# Antibody substitutions at the Ycf54 interface

The target is Ycf54 from Phaeophyceae: MDTPKCLTTYYFILASSDFLLVTEPVEEILRERVQHYRRIKKSTNFWLIRSPKFMESNQLVDLRGKVSKDCSAVVSLDKSFITWLKLRLNNVAVGSFVAPTDDITSPLASNFMV

The starting antibody Fv, with each chain numbered sequentially: VH: QVQLQESGPGLVKPSETLSLTCTVSGFSVSYSNWHWVRQAPGKGLEWLGVIDNNGDTLYNTPFTSRLTISVDTSKNQFSLKLSSVTAADTAVYYCARQRYSYLDHWGQGTLVTVSS VL: EIVLTQSPDFQSVTPKEKVTITCRASQSVGTYLHWYQQKPDQSPKLLIKHASTLHSGIPSRFSGSGSGTDFTLTINSLEAEDAATYYCQQVLGEPITFGQGTKLEIK

Structure prediction before any mutation:
Amino acid sequence: MDTPKCLTTYYFILASSDFLLVTEPVEEILRERVQHYRRIKKSTNFWLIRSPKFMESNQLVDLRGKVSKDCSAVVSLDKSFITWLKLRLNNVAVGSFVAPTDDITSPLASNFMV
Amino acid sequence: QVQLQESGPGLVKPSETLSLTCTVSGFSVSYSNWHWVRQAPGKGLEWLGVIDNNGDTLYNTPFTSRLTISVDTSKNQFSLKLSSVTAADTAVYYCARQRYSYLDHWGQGTLVTVSS
Amino acid sequence: EIVLTQSPDFQSVTPKEKVTITCRASQSVGTYLHWYQQKPDQSPKLLIKHASTLHSGIPSRFSGSGSGTDFTLTINSLEAEDAATYYCQQVLGEPITFGQGTKLEIK
């Protein structure tokens, strides 16, 4: 007997890749947050995703029309962290999605080619 | 061209609620994050909190039970309410606009004195 | 909470001299540290953003450096109008915090 899929809510900020990677390089914020989590022995629960596939979902159709095609996201299971990030930054979109679902089978998947 | 102006009563009685409004001109409150910062006489700057364009807030830890920040988009204003005030809340109160992660525009400040 | 400790608290300075103000964070803030100037009876004014980037309209005699825990604000040739209190601000950790301030006066 297959176990049912466990649906999980993911929270995110979203902005152009230029904003998140160049203008306000969020990687520095995330690196320092990882170091903080290490000091308090907390597992990292956030991810930076370039060109996130979840933006193709029907769950996010309204948001998709408001952002540039070249976008990046910081995704987390921790809503409080995402709230801190959005308040820390201007001009970011915020949202959530539930995964895994038929249209979001891999919540952290990227369209970015390496 | 962006201007911020604090307004509200300059004198508040202990145990009552301090209420201030920041009026924004030259920019829409809907397109930024907005901060309140205070400065007790002769002291340094103390961050109180921030509100975003959706009305979500984050408050400095000592104020979480007493502080409310709100936005009124129809008047292009945001406001501060601090309940149960004491003499320790006597300060100049500043409103400020966030650009990226820094505060690039500040109001003139308004002195609020807590005294019976 | 990330504590920012500035040095010195107060300094009496001579025009045209170089002035150095430091800010030390109790834990790393990366480059998410900003500097503000507050002249007597005025609101704070943004000087330096992200540790070292001069804000638009600020004279080039001001500069900032540092990352992590140790930061410096430098005024290369002090002018009389630079008499003010200077604050560092960190915006990496929750909550946002300011240093206690450094007051500069002209001799």

Every structure and outcome here is computed rather than measured, so effects on binding are best read as plausible predictions.

## 1. What happens on changing light tyrosine 32 to leucine?

The variant ranks far lower than the starting design, which serves as the first reference. In CDR-L1, light Tyr32 hydrogen-bonds to target Glu24 and rests against Glu28, Ile29 and Arg88. Leucine has neither the ring nor the hydroxyl, a likely reason for the drop, though the variant cannot be placed reliably on the target.

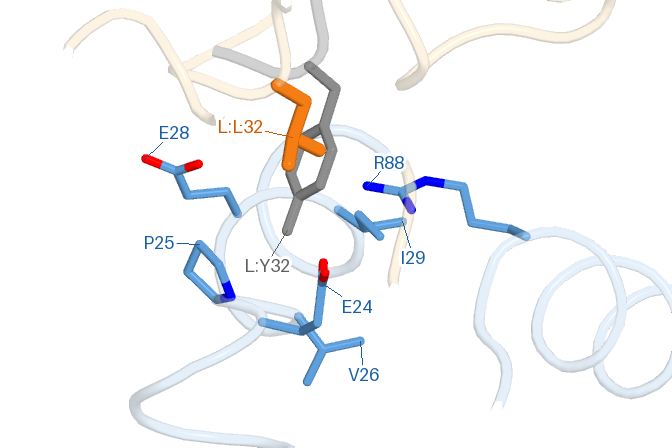
Light tyrosine 32 to leucine near target Glu24, Glu28, Ile29 and Arg88, with the old side chain gray, the new one orange and target residues blue. Each close-up shows one of several predicted models, with close polar atoms joined by dashes; some don't hold up in repeat predictions, and the text doesn't count them.

## 2. How does heavy asparagine 33 to tyrosine fare?

It ranks worse. Heavy Asn33, in CDR-H1, hydrogen-bonds to the backbone of target Leu87. Tyrosine instead lies against target Lys86, Leu87 and Asn90, and heavy Gln98 loses its bond to the target Arg88 backbone. The contacts gained here and elsewhere apparently do not repay the lost backbone bonds.

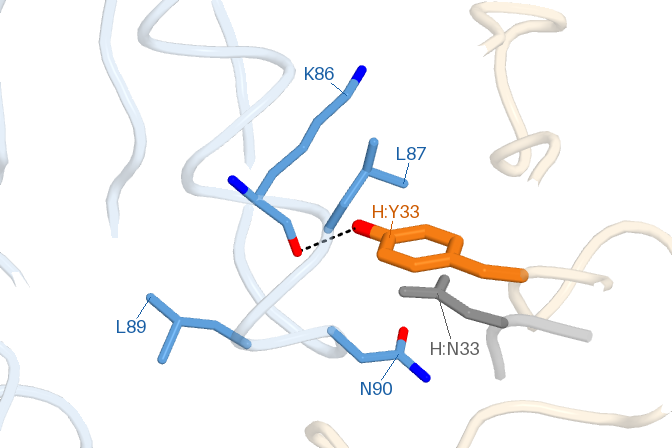
Heavy asparagine 33 to tyrosine, with target Lys86, Leu87, Leu89 and Asn90.

## 3. What about heavy asparagine 33 to glycine with light histidine 50 to asparagine?

The calculation strongly disfavors the pair. Glycine removes the amide that bonds to the target Leu87 backbone, while light His50, in CDR-L2, only grazes target Glu24 in the reference. No dependable complex emerges, and the two effects cannot be separated.

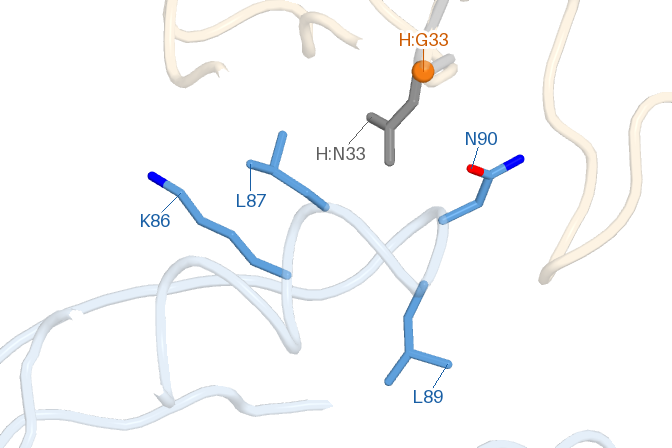
Heavy asparagine 33 to glycine, laid onto the earlier design's pose, with target Lys86, Leu87, Leu89 and Asn90.

## 4. How does light tyrosine 32 to phenylalanine compare?

It ranks lower than the reference. Phenylalanine keeps the ring but lacks the hydroxyl for bonding to target Glu24, and its own contacts are uncertain. Since leucine costs more, both ring and hydroxyl probably contribute here.

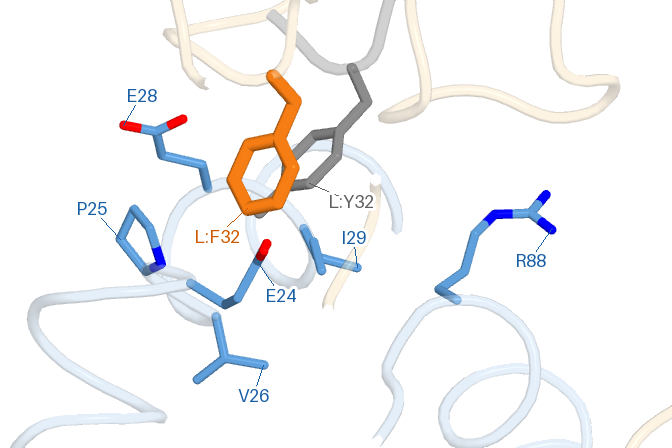
Light tyrosine 32 to phenylalanine, with target Glu24, Glu28, Ile29 and Arg88.

## 5. What does heavy asparagine 33 to methionine do?

The design ranks far worse. Methionine is longer and largely nonpolar, with no amide to offer the backbone of target Leu87. The prediction settles on no clear binding arrangement, but the result fits a need for a short polar side chain.

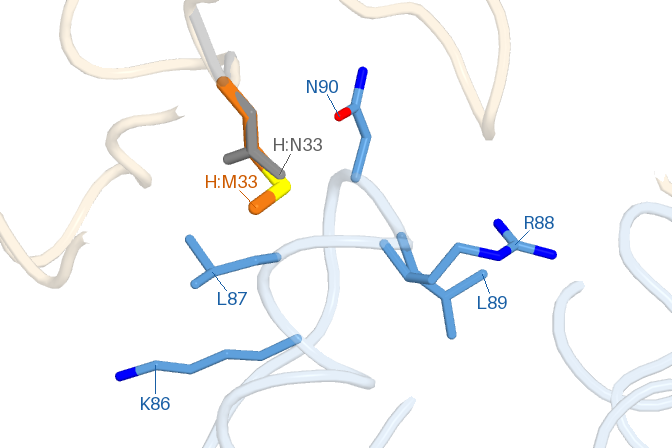
Heavy asparagine 33 to methionine, beside target Lys86 through Asn90.

## 6. How do heavy asparagine 33 to glutamate and light glutamate 94 to leucine fare together?

They rank far lower. Unlike heavy Asn33, a charged glutamate cannot donate a hydrogen bond to a backbone carbonyl. In CDR-L3, leucine replaces an acidic residue that leans on target Trp84. Either substitution could be responsible, and the modelled complex is too uncertain to show new contacts.

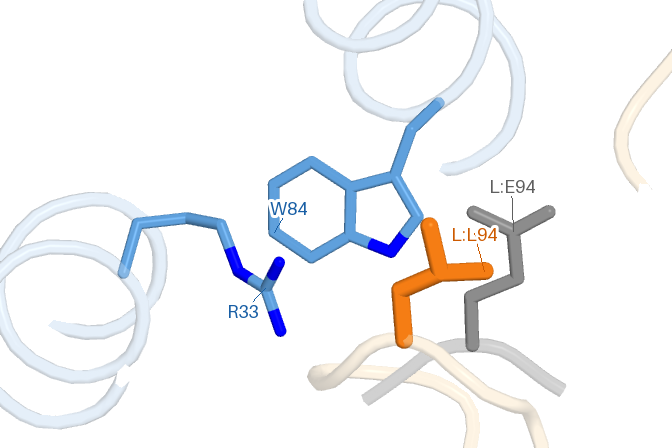
Light glutamate 94 to leucine, with target Arg33 and Trp84.

## 7. What follows from heavy tyrosine 100 to arginine?

This substitution is strongly disfavored. Heavy Tyr100, in CDR-H3, only brushes target Glu24, Arg88 and Asn90, so its contacts do not explain so large a drop. A positive charge near target Arg88 may be unwelcome, but there is no trustworthy structure of the variant to check.

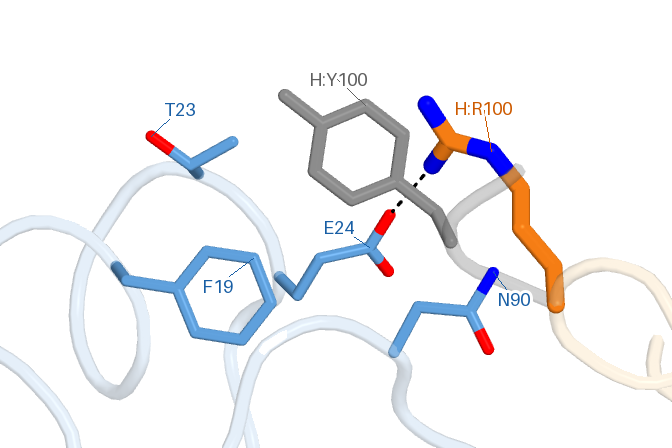
Heavy tyrosine 100 to arginine, with target Phe19, Thr23, Glu24 and Asn90.

## 8. What about heavy asparagine 54 to aspartate with light glutamate 94 to aspartate?

The pair ranks far higher and becomes the reference. In CDR-H2, heavy Asn54 has no lasting target contact, whereas aspartate just reaches target Lys86. The shorter light Asp94 hydrogen-bonds to target Trp84, which glutamate only rests against.

Heavy Ser32 and Asn33 also gain contact with target Asn90, and heavy Asp56 trades its salt bridge to target Lys86 for contact with Thr83. Extra negative charge near the lysine and a better-placed acid at the tryptophan may both help, but neither substitution can be credited alone.

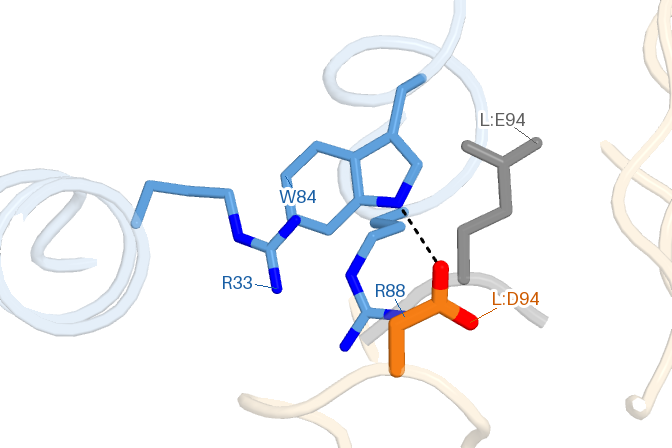
Light glutamate 94 to aspartate, with target Arg33, Trp84 and Arg88.

## 9. Where does heavy asparagine 53 to lysine rank?

It ranks better and is carried forward in the new reference. Heavy Asn53, in CDR-H2, hydrogen-bonds to target Lys86, while the new lysine makes no consistent target contact. However, heavy Asp56 regains its salt bridge to Lys86. The benefit may therefore be indirect, with a charged pairing replacing a neutral partner.

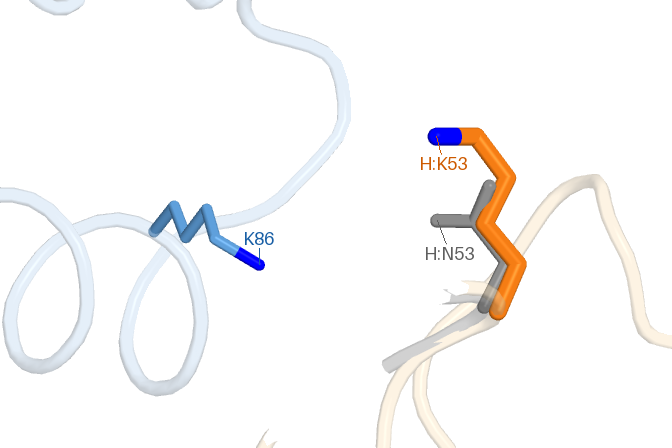
Heavy asparagine 53 to lysine, with target Lys86.

## 10. What comes of heavy asparagine 33 to glycine plus light threonine 31 to asparagine?

The result ranks far worse. Heavy Asn33 now bonds to the backbone of target Lys86 and Leu87, whereas glycine merely skims Asn90. In CDR-L1, light Thr31 holds target Glu28 through hydrogen bonds and packing, which asparagine fails to maintain. Heavy Ser32 and Tyr100 also lose bonds to target Asn90. Both chains give up contacts, so the cost may be shared.

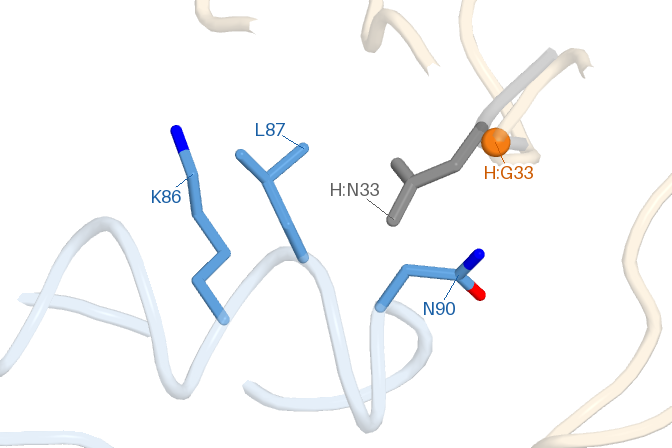
Heavy asparagine 33 to glycine, with target Lys86, Leu87 and Asn90.

## 11. How do heavy serine 32 to alanine and heavy tyrosine 100 to glycine compare with the reference?

Together they rank about the same, and the reference stays. Alanine gives up a CDR-H1 hydrogen bond to target Asn90. Glycine loses the ring's contacts with target Phe19, Glu24 and Asn91, but keeps the backbone-to-backbone bond with Asn90. New bonds, from the glycine backbone to target Asn91 and from the heavy Ser101 backbone to target Glu24, may compensate.

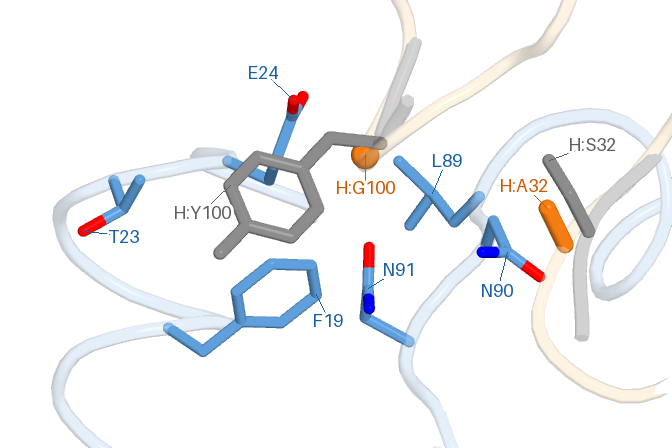
Heavy tyrosine 100 to glycine and serine 32 to alanine, with target Phe19, Glu24, Asn90 and Asn91.

## 12. What does light aspartate 94 to tryptophan do?

The calculation disfavors it. In the reference, light Asp94 hydrogen-bonds to target Trp84 and forms a salt bridge with Arg88. Tryptophan simply lies against that arginine, and neighboring light Gly93 loses its backbone bond to it. A small acid seems to suit these hydrogen-bond donors better than a bulky ring does.

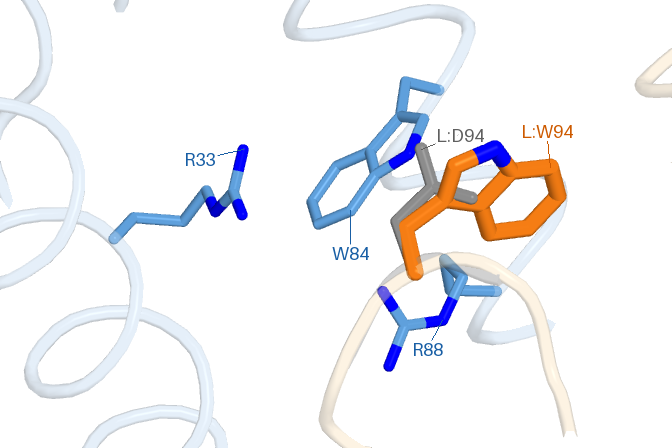
Light aspartate 94 to tryptophan, with target Arg33, Trp84 and Arg88.

## 13. What happens with heavy isoleucine 51 to methionine and heavy leucine 58 to tryptophan?

This CDR-H2 pair ranks far lower. Either residue at heavy position 51 has only marginal contact with target Leu87. Heavy Leu58 nestles against target Trp84, Leu87 and Arg88, while tryptophan keeps only Trp84. Heavy Asn33 and Asp54 lose bonds to target Lys86, and heavy Tyr100 loses its backbone pairing with target Asn90. The larger ring may shift the interface, though its effect is not isolated.

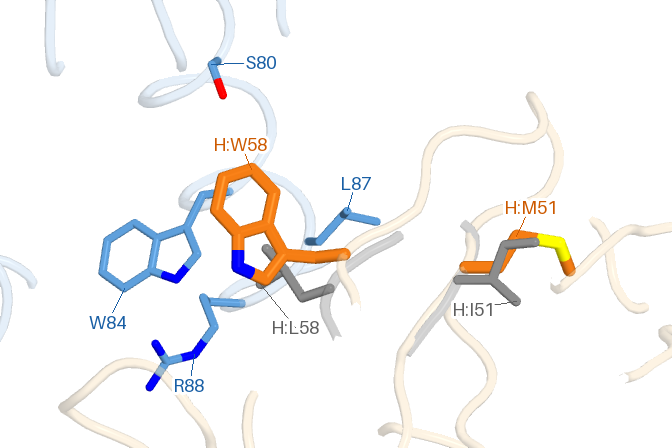
Heavy leucine 58 to tryptophan and isoleucine 51 to methionine, with target Ser80, Trp84, Leu87 and Arg88.

## 14. How does light leucine 92 to tyrosine fare?

It ranks far worse. Light Leu92, in CDR-L3, sits against target Glu28, Ile29 and Glu32, with its backbone bonded to Arg88. Tyrosine keeps the packing and adds a bond to the Glu28 backbone, but loses the one to Arg88. Hydrogen bonds from light Tyr32 to target Glu24 and from light Asp94 to target Trp84 also disappear, suggesting that the extra bulk unsettles its neighbors.

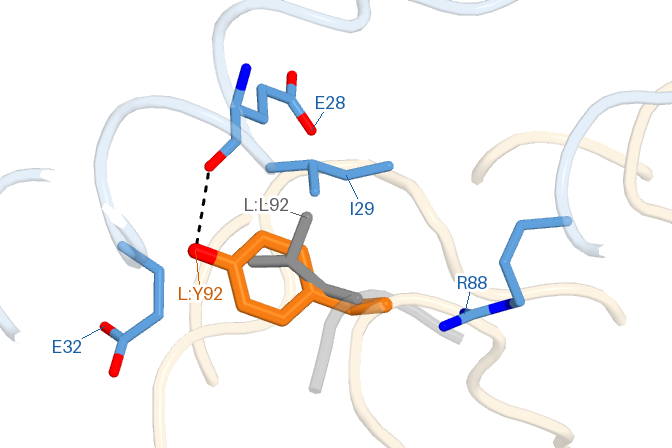
Light leucine 92 to tyrosine, with target Glu28, Ile29, Glu32 and Arg88.

## 15. What follows from heavy threonine 57 to tyrosine?

The ranking is essentially unchanged, and the substitution is not kept. Both residues make only glancing contact with target Leu87. This CDR-H2 side chain probably contributes little to the interface, which would explain why a larger one is tolerated.

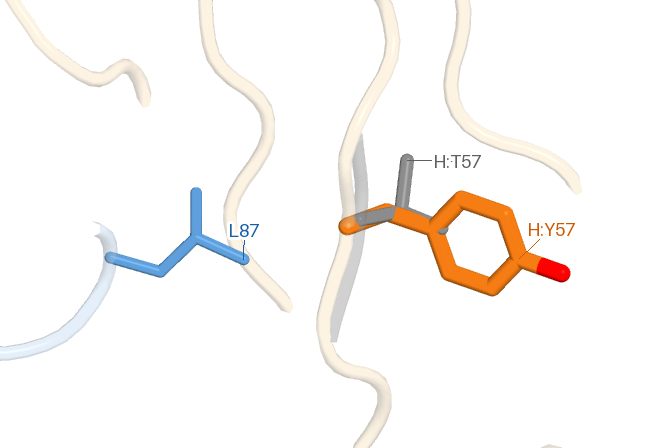
Heavy threonine 57 to tyrosine, with target Leu87.

## 16. Where does heavy serine 101 to arginine rank?

It ranks lower than the reference. Heavy Ser101, in CDR-H3, hydrogen-bonds to target Glu24. Arginine lies along target Glu24 and Ile29 without forming the salt bridge its charge might suggest. Contacts shift elsewhere too, with heavy Asn33 exchanging the backbone of target Lys86 for that of Leu89. Fit appears to matter more here than opposite charge.

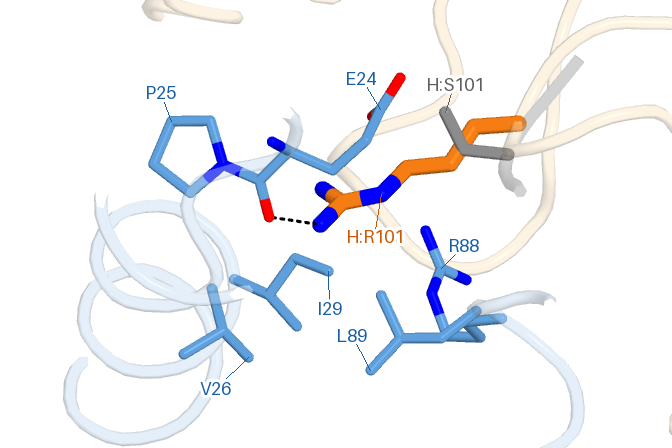
Heavy serine 101 to arginine, with target Glu24, Pro25, Ile29 and Arg88.

## 17. What does heavy leucine 58 to glutamate do?

The variant ranks about level, so the reference keeps leucine. Glutamate exchanges packing against target Trp84, Leu87 and Arg88 for a salt bridge to Arg88. Light Asp94 gains a salt bridge to target Arg33, while light Leu92 loses contacts with target Glu28 and Arg88. Gains and losses seem to cancel.

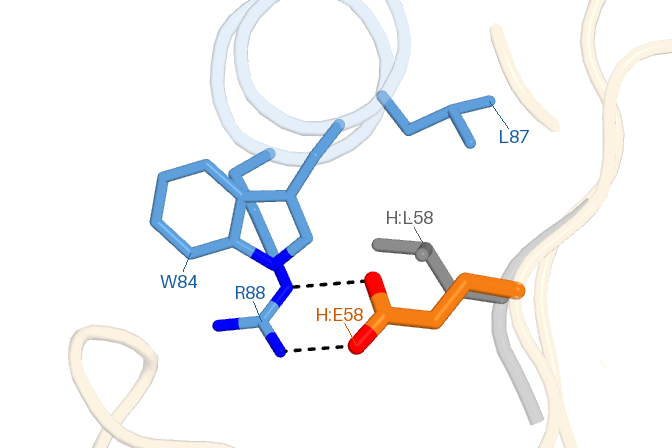
Heavy leucine 58 to glutamate, with target Trp84, Leu87 and Arg88.

## 18. How does heavy arginine 99 to glycine compare?

It is favored by the calculation and becomes the reference. Heavy Arg99, in CDR-H3, scarcely reaches target Asn90 and Asn91, whereas glycine hydrogen-bonds to Asn90 through its backbone. Glycine's flexibility may help the loop settle against the target. Heavy Asn33 and Tyr100 lose some contact with Asn90, however, so the contacts only partly explain the gain.

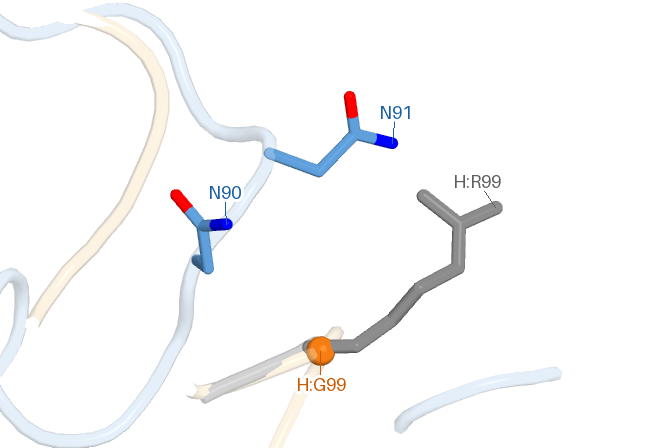
Heavy arginine 99 to glycine, with target Asn90 and Asn91.

## Which design ranks highest overall?

The design from trial 18 does, ranking far better than the start with a confidently predicted interface. It carries heavy asparagine 53 to lysine, heavy asparagine 54 to aspartate, heavy arginine 99 to glycine and light glutamate 94 to aspartate.

Its sequence is: VH: QVQLQESGPGLVKPSETLSLTCTVSGFSVSYSNWHWVRQAPGKGLEWLGVIDKDGDTLYNTPFTSRLTISVDTSKNQFSLKLSSVTAADTAVYYCARQGYSYLDHWGQGTLVTVSS VL: EIVLTQSPDFQSVTPKEKVTITCRASQSVGTYLHWYQQKPDQSPKLLIKHASTLHSGIPSRFSGSGSGTDFTLTINSLEAEDAATYYCQQVLGDPITFGQGTKLEIK

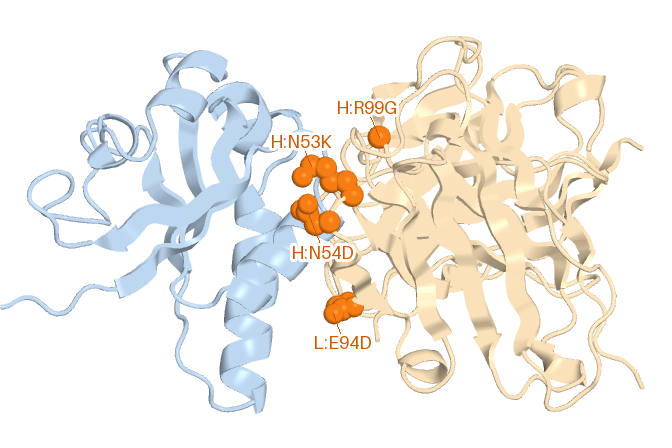
The whole final complex, with the target pale blue, the binder pale orange and side chains that differ from the start as orange spheres.

## What does this target want from a binder?

The predictions favor hydrogen bonds along target Lys86 to Asn90. Heavy Asn33 and Gln98 offer amides to the target backbone, while the backbones of heavy Gly99 and Tyr100 engage Asn90. Heavy Asp52, Asp54 and Asp56 surround target Lys86 with negative charge. Nonpolar heavy Val50 and Leu58 cover target Leu87, although glutamate ranks similarly at heavy 58.

On the light chain, the favored design has a short acid at 94 for target Trp84, and backbone bonds from 91 to 93 for target Arg88. Target Glu24 to Glu32 is met by the ring and hydroxyl of light Tyr32, polar light Thr31 and His50, aliphatic light Leu92 and small, polar heavy Ser101.

The calculation disfavors every tested variant that replaces heavy Asn33 or light Tyr32. It also argues against tyrosine at light 92, tryptophan at light 94, arginine at heavy 100 or 101 and, less certainly, tryptophan at heavy 58. Overall, predicted binding benefits more from well-placed polar groups and backbone bonds than from added bulk.